A binder for this site on a bacterial PadR family transcriptional regulator had to cover nonpolar side chains spread over helices and loops, while also accommodating the exposed backbone and the polar and charged groups among them. The starting design was an 87-residue minibinder that met this surface with two helices.

Target sequence: MAAVESDRLYGTLNLLVLQTLEQGRRHGLAILREIEAAATSLKIEEGALYPALHRLERDGCLEGEWGLSESRRRAKFYRLTDRGRQRLRGEVESWVDHTRAVAAVLGLELELAAGVSA

Starting binder sequence: SELEKQIAETSKEIAKSKKDINKMFNTKVRALAKLPAKGKKSKKDEKEIERLTEELVGGFTVMVEYLIALVDKKEELEKALEAELNS

Computed backbone of the complex, before any changes:
Amino acid sequence: MAAVESDRLYGTLNLLVLQTLEQGRRHGLAILREIEAAATSLKIEEGALYPALHRLERDGCLEGEWGLSESRRRAKFYRLTDRGRQRLRGEVESWVDHTRAVAAVLGLELELAAGVSA
Amino acid sequence: SELEKQIAETSKEIAKSKKDINKMFNTKVRALAKLPAKGKKSKKDEKEIERLTEELVGGFTVMVEYLIALVDKKEELEKALEAELNS
Repeated sequence: MAAVESDRLYGTLNLLVLQTLEQGRRHGLAILREIEAAATSLKIEEGALYPALHRLERDGCLEGEWGLSESRRRAKFYRLTDRGRQRLRGEVESWVDHTRAVAAVLGLELELAAGVSA
Repeated sequence: SELEKQIAETSKEIAKSKKDINKMFNTKVRALAKLPAKGKKSKKDEKEIERLTEELVGGFTVMVEYLIALVDKKEELEKALEAELNS
């Protein structure tokens, strides 16, 4: 999972972070846990997650604020902005295009021909 | 030979991996297609869509990584066999 997958992880990670936050604001560890719970075969390191959160926040896709976590410790919570929702649509479209290409190269028979259109 | 046996075993693993990816992907896409269109979705439907999407994206990524590793392994075994036969 390490260095070999960094580029694919970044693309996939943005989508997963934005998708998780569509349900409501979360602090970083909660985002990580929810993604791993939904995609049990995927392991996400904090070293990949927090840079992705910082980039998305810098780009105006997320807003952060300090609050108390479930364990009553101070944590930075992130919520999705309107720009973040637009970014999520773009990330899904990019993922579908990438997936279609991978399927063609590897000879996979995916039901993606109808595709997600913009 | 031992290399020929390993190539055959790896080829079977590749075929199984492709079938597993196709099944996982298509099952989740079909489940997503059965959920209501936007504007008609309940809160429960929205959570299910998000869960299936995350499972699909994450599962596809990991399973494809495994398939690529198997393909690379088979290629290396084939090169080793060719070198052995040409020596």

All structures and changes in binding were computed, and none was measured. Each variant was made from the best design so far, called the reference, and compared with it.

Swapping binder Glu50 to Lys left the design predicted to be about as sticky toward the target as before. On the second helix, Glu50 had touched target Gln19 and hydrogen-bonded to Gln23. Lysine lay against target Thr20 and Gln23 and formed a salt bridge with Glu34, apparently an even trade of polar interactions. The reference stayed unchanged.

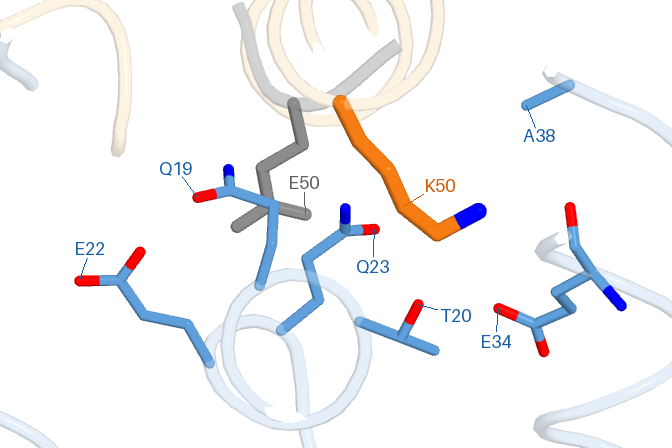
Glu50 to Lys near target Gln19, Thr20, Gln23 and Glu34, with the old side chain gray, the new one orange and target residues blue. In every panel, a dashed line is a polar contact in that particular model; the discussion ignores those that don't recur across predictions.

Ile21 to Phe with Glu65 to Phe made the binder far inferior to the reference in predicted binding. Ile21, on the first helix, had rested on target Leu108, while Glu65, on the second, had paired with target Arg8. The variant could not be placed reliably. Crowding or the missing salt bridge might have been responsible, and the pair was dropped.

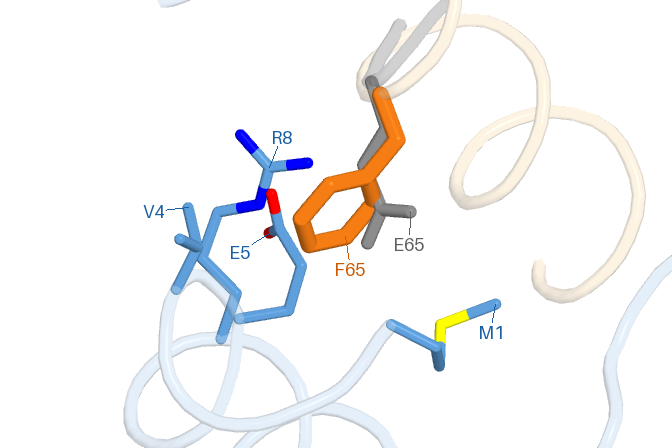
Glu65 to Phe near target Val4, Glu5 and Arg8, with the variant laid onto the earlier pose.

For Asn26 to Lys with Leu67 to Phe, the computed result was a large loss of binding. Binder Asn26 had hydrogen-bonded to the backbone of target Glu109 and Glu111, a job suited to a short amide, and binder Leu67 had touched target Leu106. No dependable arrangement emerged to show which swap did the damage, and neither was kept.

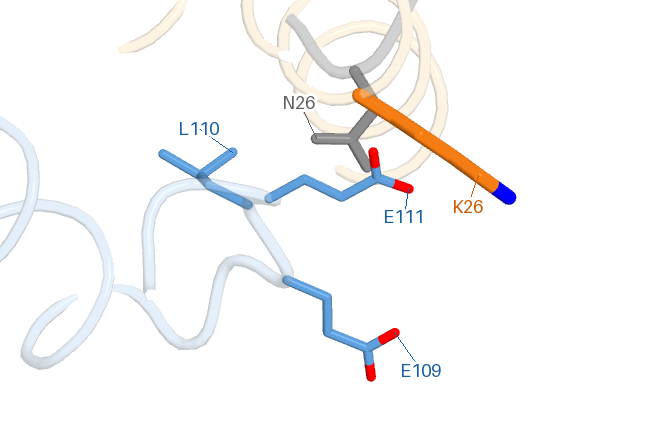
Asn26 to Lys beside target Glu109, Leu110 and Glu111, superimposed on the earlier pose.

Per the model, Asn22 to Asp with Leu56 to Arg probably impaired recognition of the target severely. Binder Asn22 had hydrogen-bonded to the backbone of target Glu109, and binder Leu56 had lain against target Trp95. Aspartate lacks the amide's hydrogen-bond donor, and arginine would bring charge to a nonpolar contact. Either could have mattered, but the new complex was too uncertain to tell, and both were discarded.

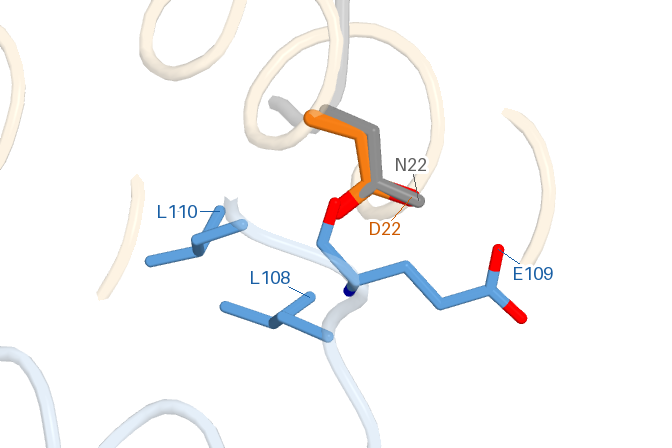
Asn22 to Asp beside target Leu108, Glu109 and Leu110, overlaid on the earlier pose.

Asn26 to His with Phe60 to Val rendered the modelled binder far less sticky. Binder Phe60 had reached from the second helix across target Trp95, Thr99, Val102, Leu108 and Leu110, a patch that valine would struggle to span. However, the variant also replaced the amide that held the target loop and had no trustworthy placement, so the cause remained unresolved. The reference stood.

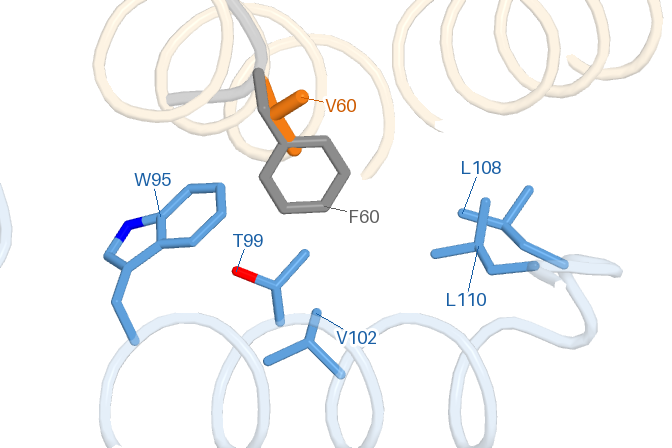
Phe60 to Val among target Trp95, Thr99, Val102, Leu108 and Leu110.

In predicted binding, Glu54 to Ile made the binder far superior to the reference. This second-helix glutamate had sat against target Leu16, Gln19 and Ala38 and hydrogen-bonded to Thr20. Isoleucine gave up that bond, kept the other neighbours and reached target Ile35. The largely nonpolar pocket presumably preferred a hydrocarbon to a carboxylate, which is costly to strip of water. This variant became the reference.

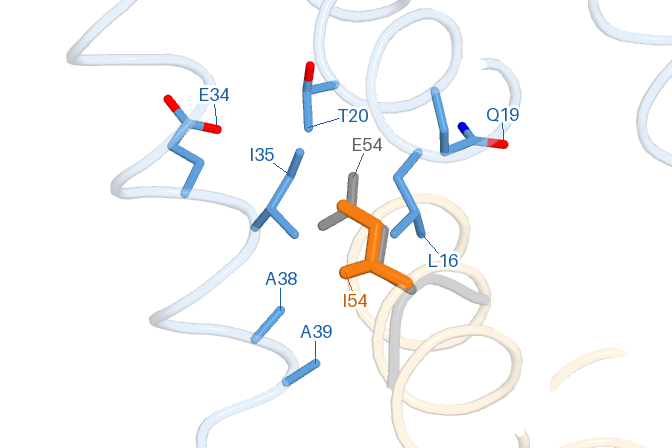
Glu54 to Ile among target Leu16, Gln19, Thr20, Ile35 and Ala38.

For Thr27 to Ser, computed binding was at parity with the reference. Neither side chain made lasting contact with the target from this first-helix position. Binder Ile54 lost its contact with target Gln19 at no evident cost, and Thr27 was retained.

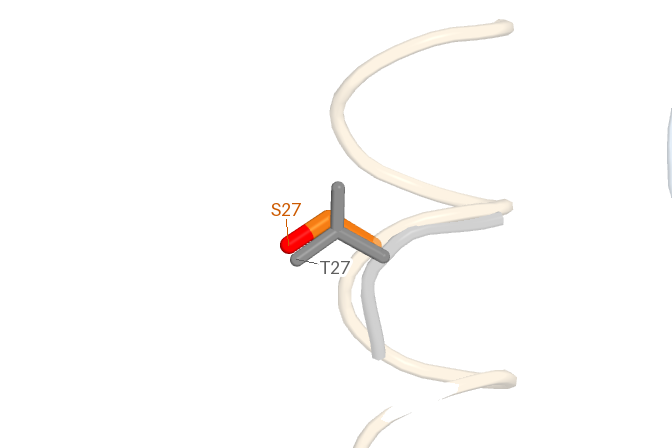
Thr27 to Ser, with no target residue close enough to be drawn.

Val57 to Phe probably impaired recognition, according to the model. On the binder's second helix, valine had fitted against target Thr12, Leu15, Leu16 and Trp95. Phenylalanine lost Thr12 and gained no new partner, suggesting that a bulky ring suited this space less well than a compact branched side chain. Valine stayed.

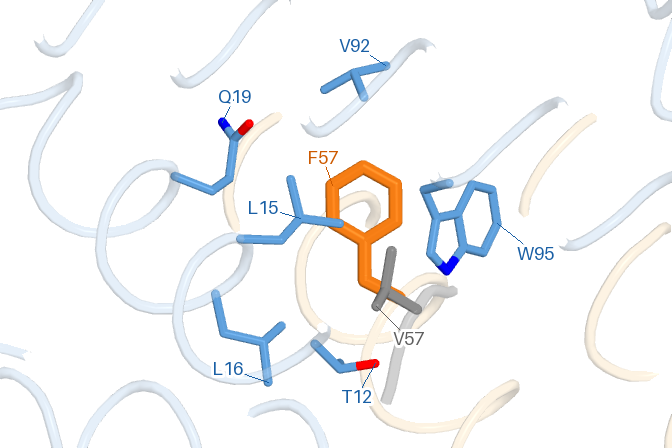
Val57 to Phe among target Thr12, Leu15, Leu16 and Trp95.

Pro36 to Arg with Gly59 to Asn rendered the binder stickier in the prediction. Neither original residue had engaged the target consistently. From the first helix, Arg36 hydrogen-bonded to the backbone of target Gly115 and Val116 and touched Ala118, while Asn59, on the second, grazed target Ala39, Thr40 and Ser41. Binder Val29 and Ile54 picked up target Ala114 and Thr20, respectively, and binder Phe60 lost target Val102. The new contacts may have helped, as may replacing proline and glycine, both poor helix formers. The swaps were carried forward together.

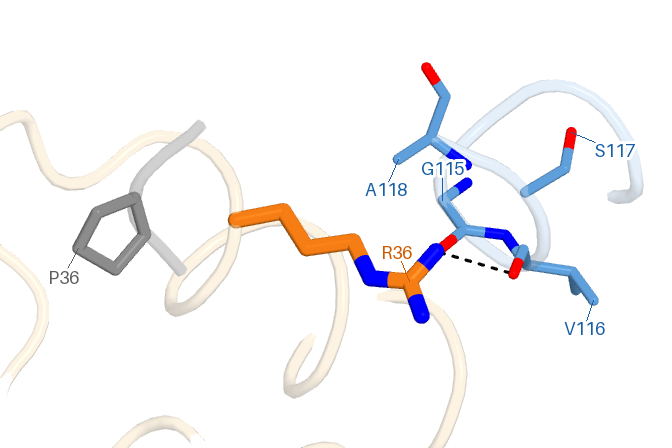
Pro36 to Arg beside target Gly115, Val116, Ser117 and Ala118.

Arg36 to Leu left the binder on par with the new reference in expected binding. Leucine gave up arginine's contacts with the target's tail, and binder Val29 lost target Ala114, while binder Glu50 gained target Thr20. The arginine's hydrogen bonds therefore seemed unnecessary for the preceding gain, although Arg36 stayed in place.

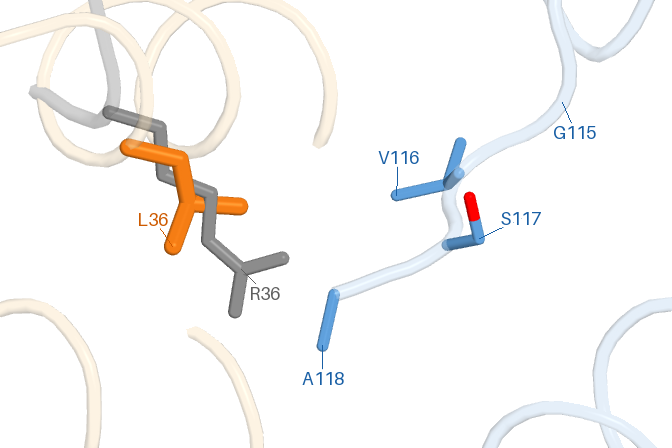
Arg36 to Leu near the target stretch from Gly115 to Ala118.

The computed result for Val57 to Asp was a large loss of binding. In the reference, binder Val57 lay against target Leu15, Leu16 and Trp95, whereas the variant found no reliable position. Aspartate is close to valine in size, so the likely problem was charge in a hydrophobic patch. The swap was rejected.

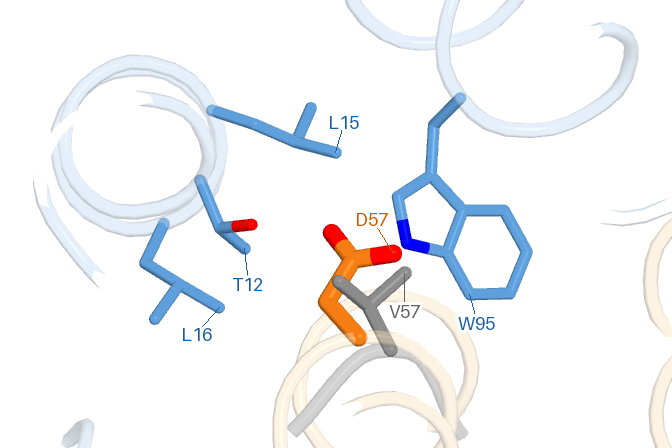
Val57 to Asp facing target Thr12, Leu15, Leu16 and Trp95.

Per the model, Glu50 to Ser probably enhanced recognition. Binder Glu50 had hydrogen-bonded to target Gln23 but sat near the like charge of target Glu22. Serine still touched target Gln23 and hydrogen-bonded to both the side chain and backbone of Gln19. Lysine had also removed the negative charge, without benefit in an earlier background, so the fit of the small hydroxyl plausibly mattered beyond any relief of repulsion. Ser50 joined the reference.

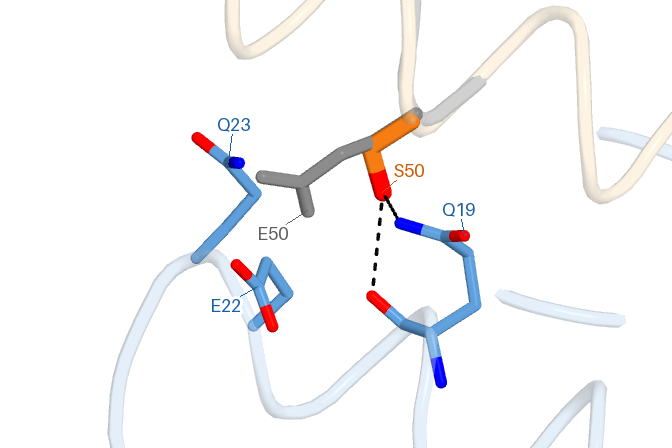
Glu50 to Ser beside target Gln19, Glu22 and Gln23.

Lys18 to Phe made the binder less sticky in the model. This first-helix lysine had lain along target Leu108 and hydrogen-bonded to the backbone of Leu106. Phenylalanine touched target Leu106, Gly107 and Leu108 but could not supply that bond. Binder Val64 and Leu67 also lost target Val102 and Leu106, respectively, although binder Asn59 gained a bond to the backbone of target Ser41. Lysine may have helped to seat this end of the interface, and it was kept.

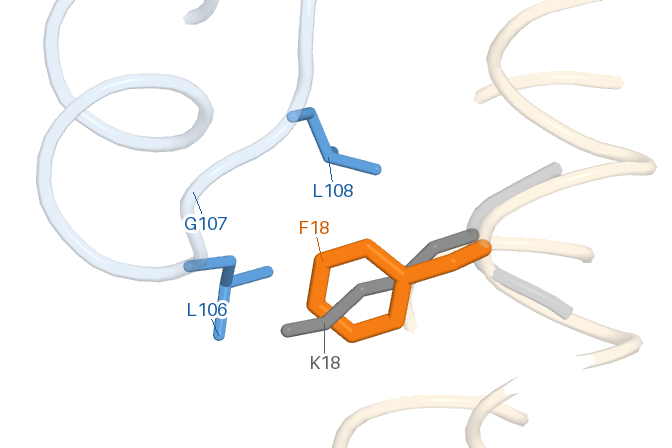
Lys18 to Phe beside target Leu106, Gly107 and Leu108.

With Glu46 to Lys, predicted binding was on par with the reference. Both residues hydrogen-bonded to target Gln23 through the backbone of the binder's second helix, which probably explained why reversing the side chain's charge mattered so little. Glu46 remained.

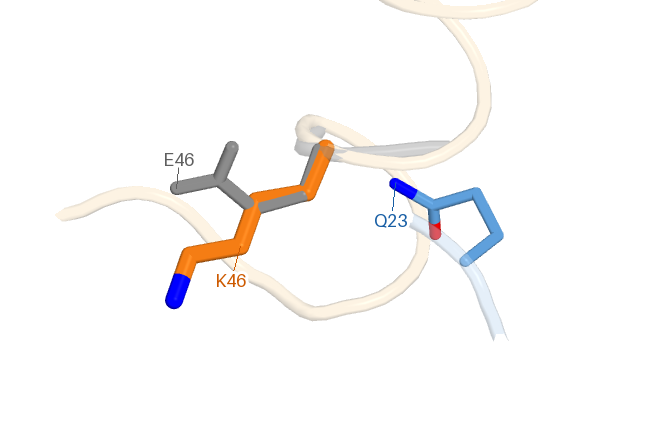
Glu46 to Lys near target Gln23.

Binding computed for Leu56 to Val showed parity with the reference. Binder Leu56 had pressed against target Trp95 and Val116, which the shorter valine only brushed. Binder Asn59 gained contact with target Ala39 and bonds to the backbone of Thr40 and Ser41, while binder Ser50 lost its packing against target Gln19. These shifts may have cancelled out, and the swap was not adopted.

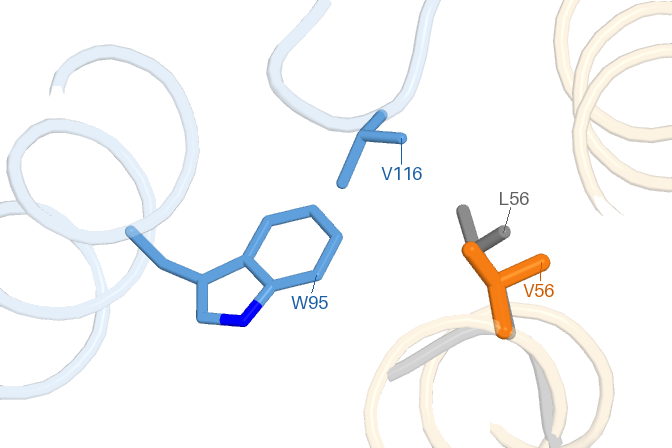
Leu56 to Val beside target Trp95 and Val116.

Glu46 to Asp with Phe60 to Leu probably left recognition intact, per the model. Binder Asp46 preserved the backbone bond to target Gln23. Leu60 held target Trp95 and Leu110 but no longer reached Thr99 or Leu108, the latter now touched by binder Leu67. Binder Phe25, Leu56 and Val64 lost target Thr99, Val116 and Val102, respectively. An aromatic ring at binder position 60 thus seemed dispensable in this pairing, but neither swap was carried forward.

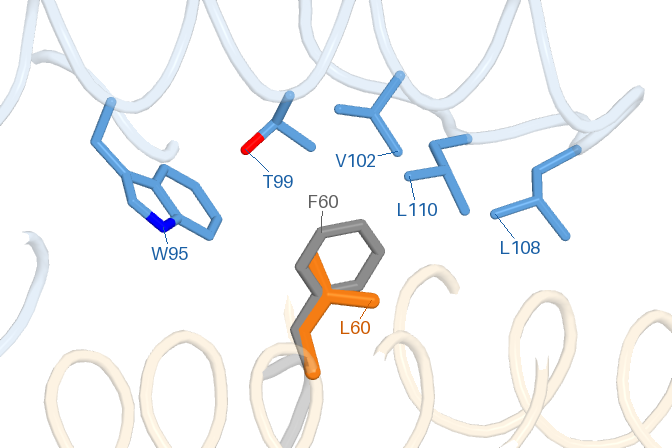
Phe60 to Leu among target Trp95, Thr99, Leu108 and Leu110.

Phe25 to Asn with Val64 to Leu was predicted to render the binder far less sticky. On the first helix, Phe25 had covered target Trp95, Thr99, Leu110 and Leu112, of which asparagine retained only Leu110. On the second, Leu64 exchanged valine's contact with target Val102 for glancing ones with Thr99, Leu106 and Leu108. Binder Asn22 and Asn26 lost their bonds to the backbone of target Glu109, and new contacts from binder Val29 and Asn59 did not compensate. Losing the ring may have loosened the hold on the target loop, though neither swap was tried alone. Both were dropped.

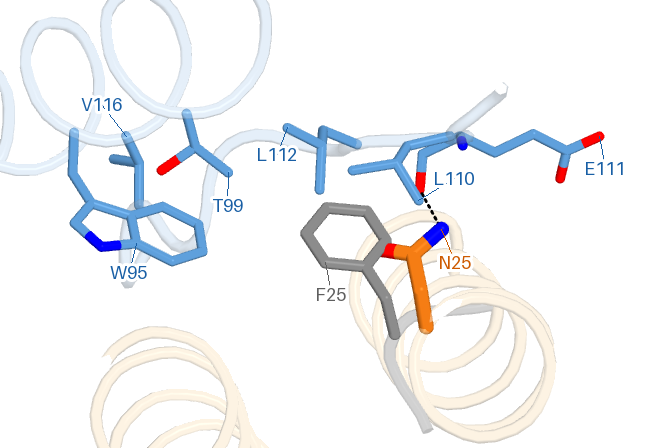
Phe25 to Asn among target Trp95, Thr99, Leu110 and Leu112.

Ile54 to Val left modelled binding on par with the reference. Valine kept target Leu16, Gln19, Ile35 and Ala38 but lost Thr20. Binder Ser50 lost its bond to the backbone of target Gln19, and binder Asn59 gained target Ala39. Nonpolar character seemed more important in this pocket than exact size. Isoleucine stayed.

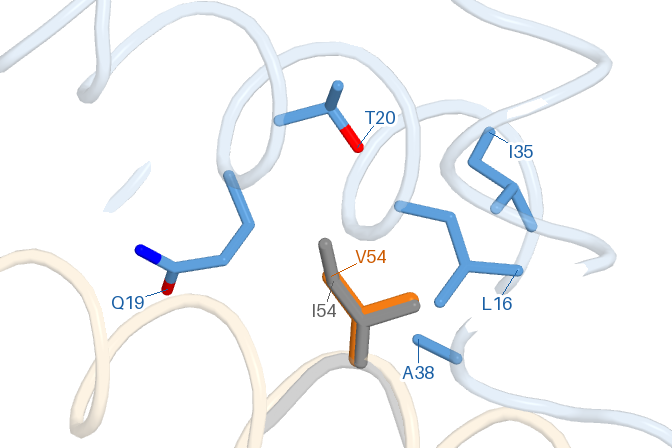
Ile54 to Val among target Leu16, Gln19, Thr20, Ile35 and Ala38.

For Arg36 to Met, the computed result was parity in binding. Arginine had bonded to the backbone of target Val116 and touched Ala118, whereas methionine only skimmed Ser117. Binder Val29 and Leu56 also lost target Ala114 and Val116, respectively. As with leucine at this position, releasing the target's tail appeared to cost little, and the reference was unchanged.

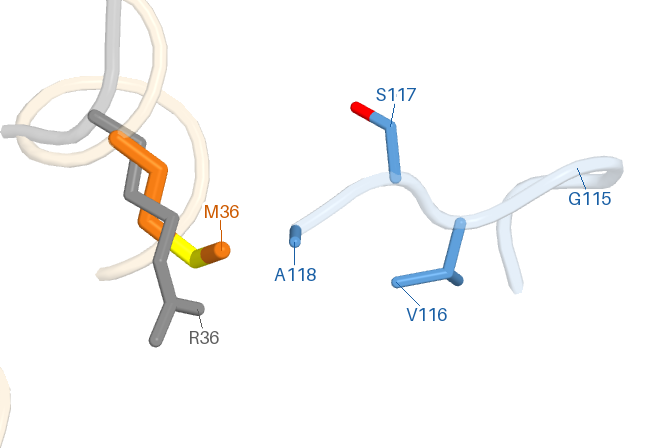
Arg36 to Met near target Val116, Ser117 and Ala118.

The best design overall carried Pro36 to Arg, Glu50 to Ser, Glu54 to Ile and Gly59 to Asn. It was predicted to bind far better than the start, with a confidently modelled interface.

Final binder sequence: SELEKQIAETSKEIAKSKKDINKMFNTKVRALAKLRAKGKKSKKDEKEISRLTIELVGNFTVMVEYLIALVDKKEELEKALEAELNS

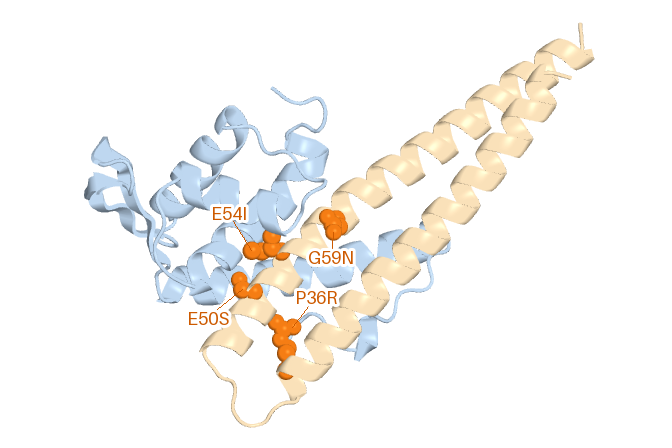
The whole final complex, with the target pale blue, the binder pale orange and side chains that differ from the start as orange spheres.

The predictions favored a nonpolar core of well-fitted side chains. Binder position 54 did best with isoleucine or valine against target Leu16, Ile35 and Ala38, and position 57 with a compact valine against target Leu15, Leu16 and Trp95. Binder Phe25 and Phe60 covered the patch around target Trp95 and Leu110, with leucine tolerated at 60, although the evidence for both came from paired swaps.

Around that core, the predictions favored hydrogen-bonding side chains: binder Ser50 at target Gln19, and binder Lys18 at the backbone of target Leu106. Binder Asn22 and Asn26 continued the bonding along that target loop, but their individual worth was not isolated. Binder positions 27, 36 and 46 tolerated the replacements tried, and 56 accepted valine. The predictions argued against acidic side chains at 54 or 57, phenylalanine at 18 or 57 and, less certainly, much smaller residues at 25 or 60.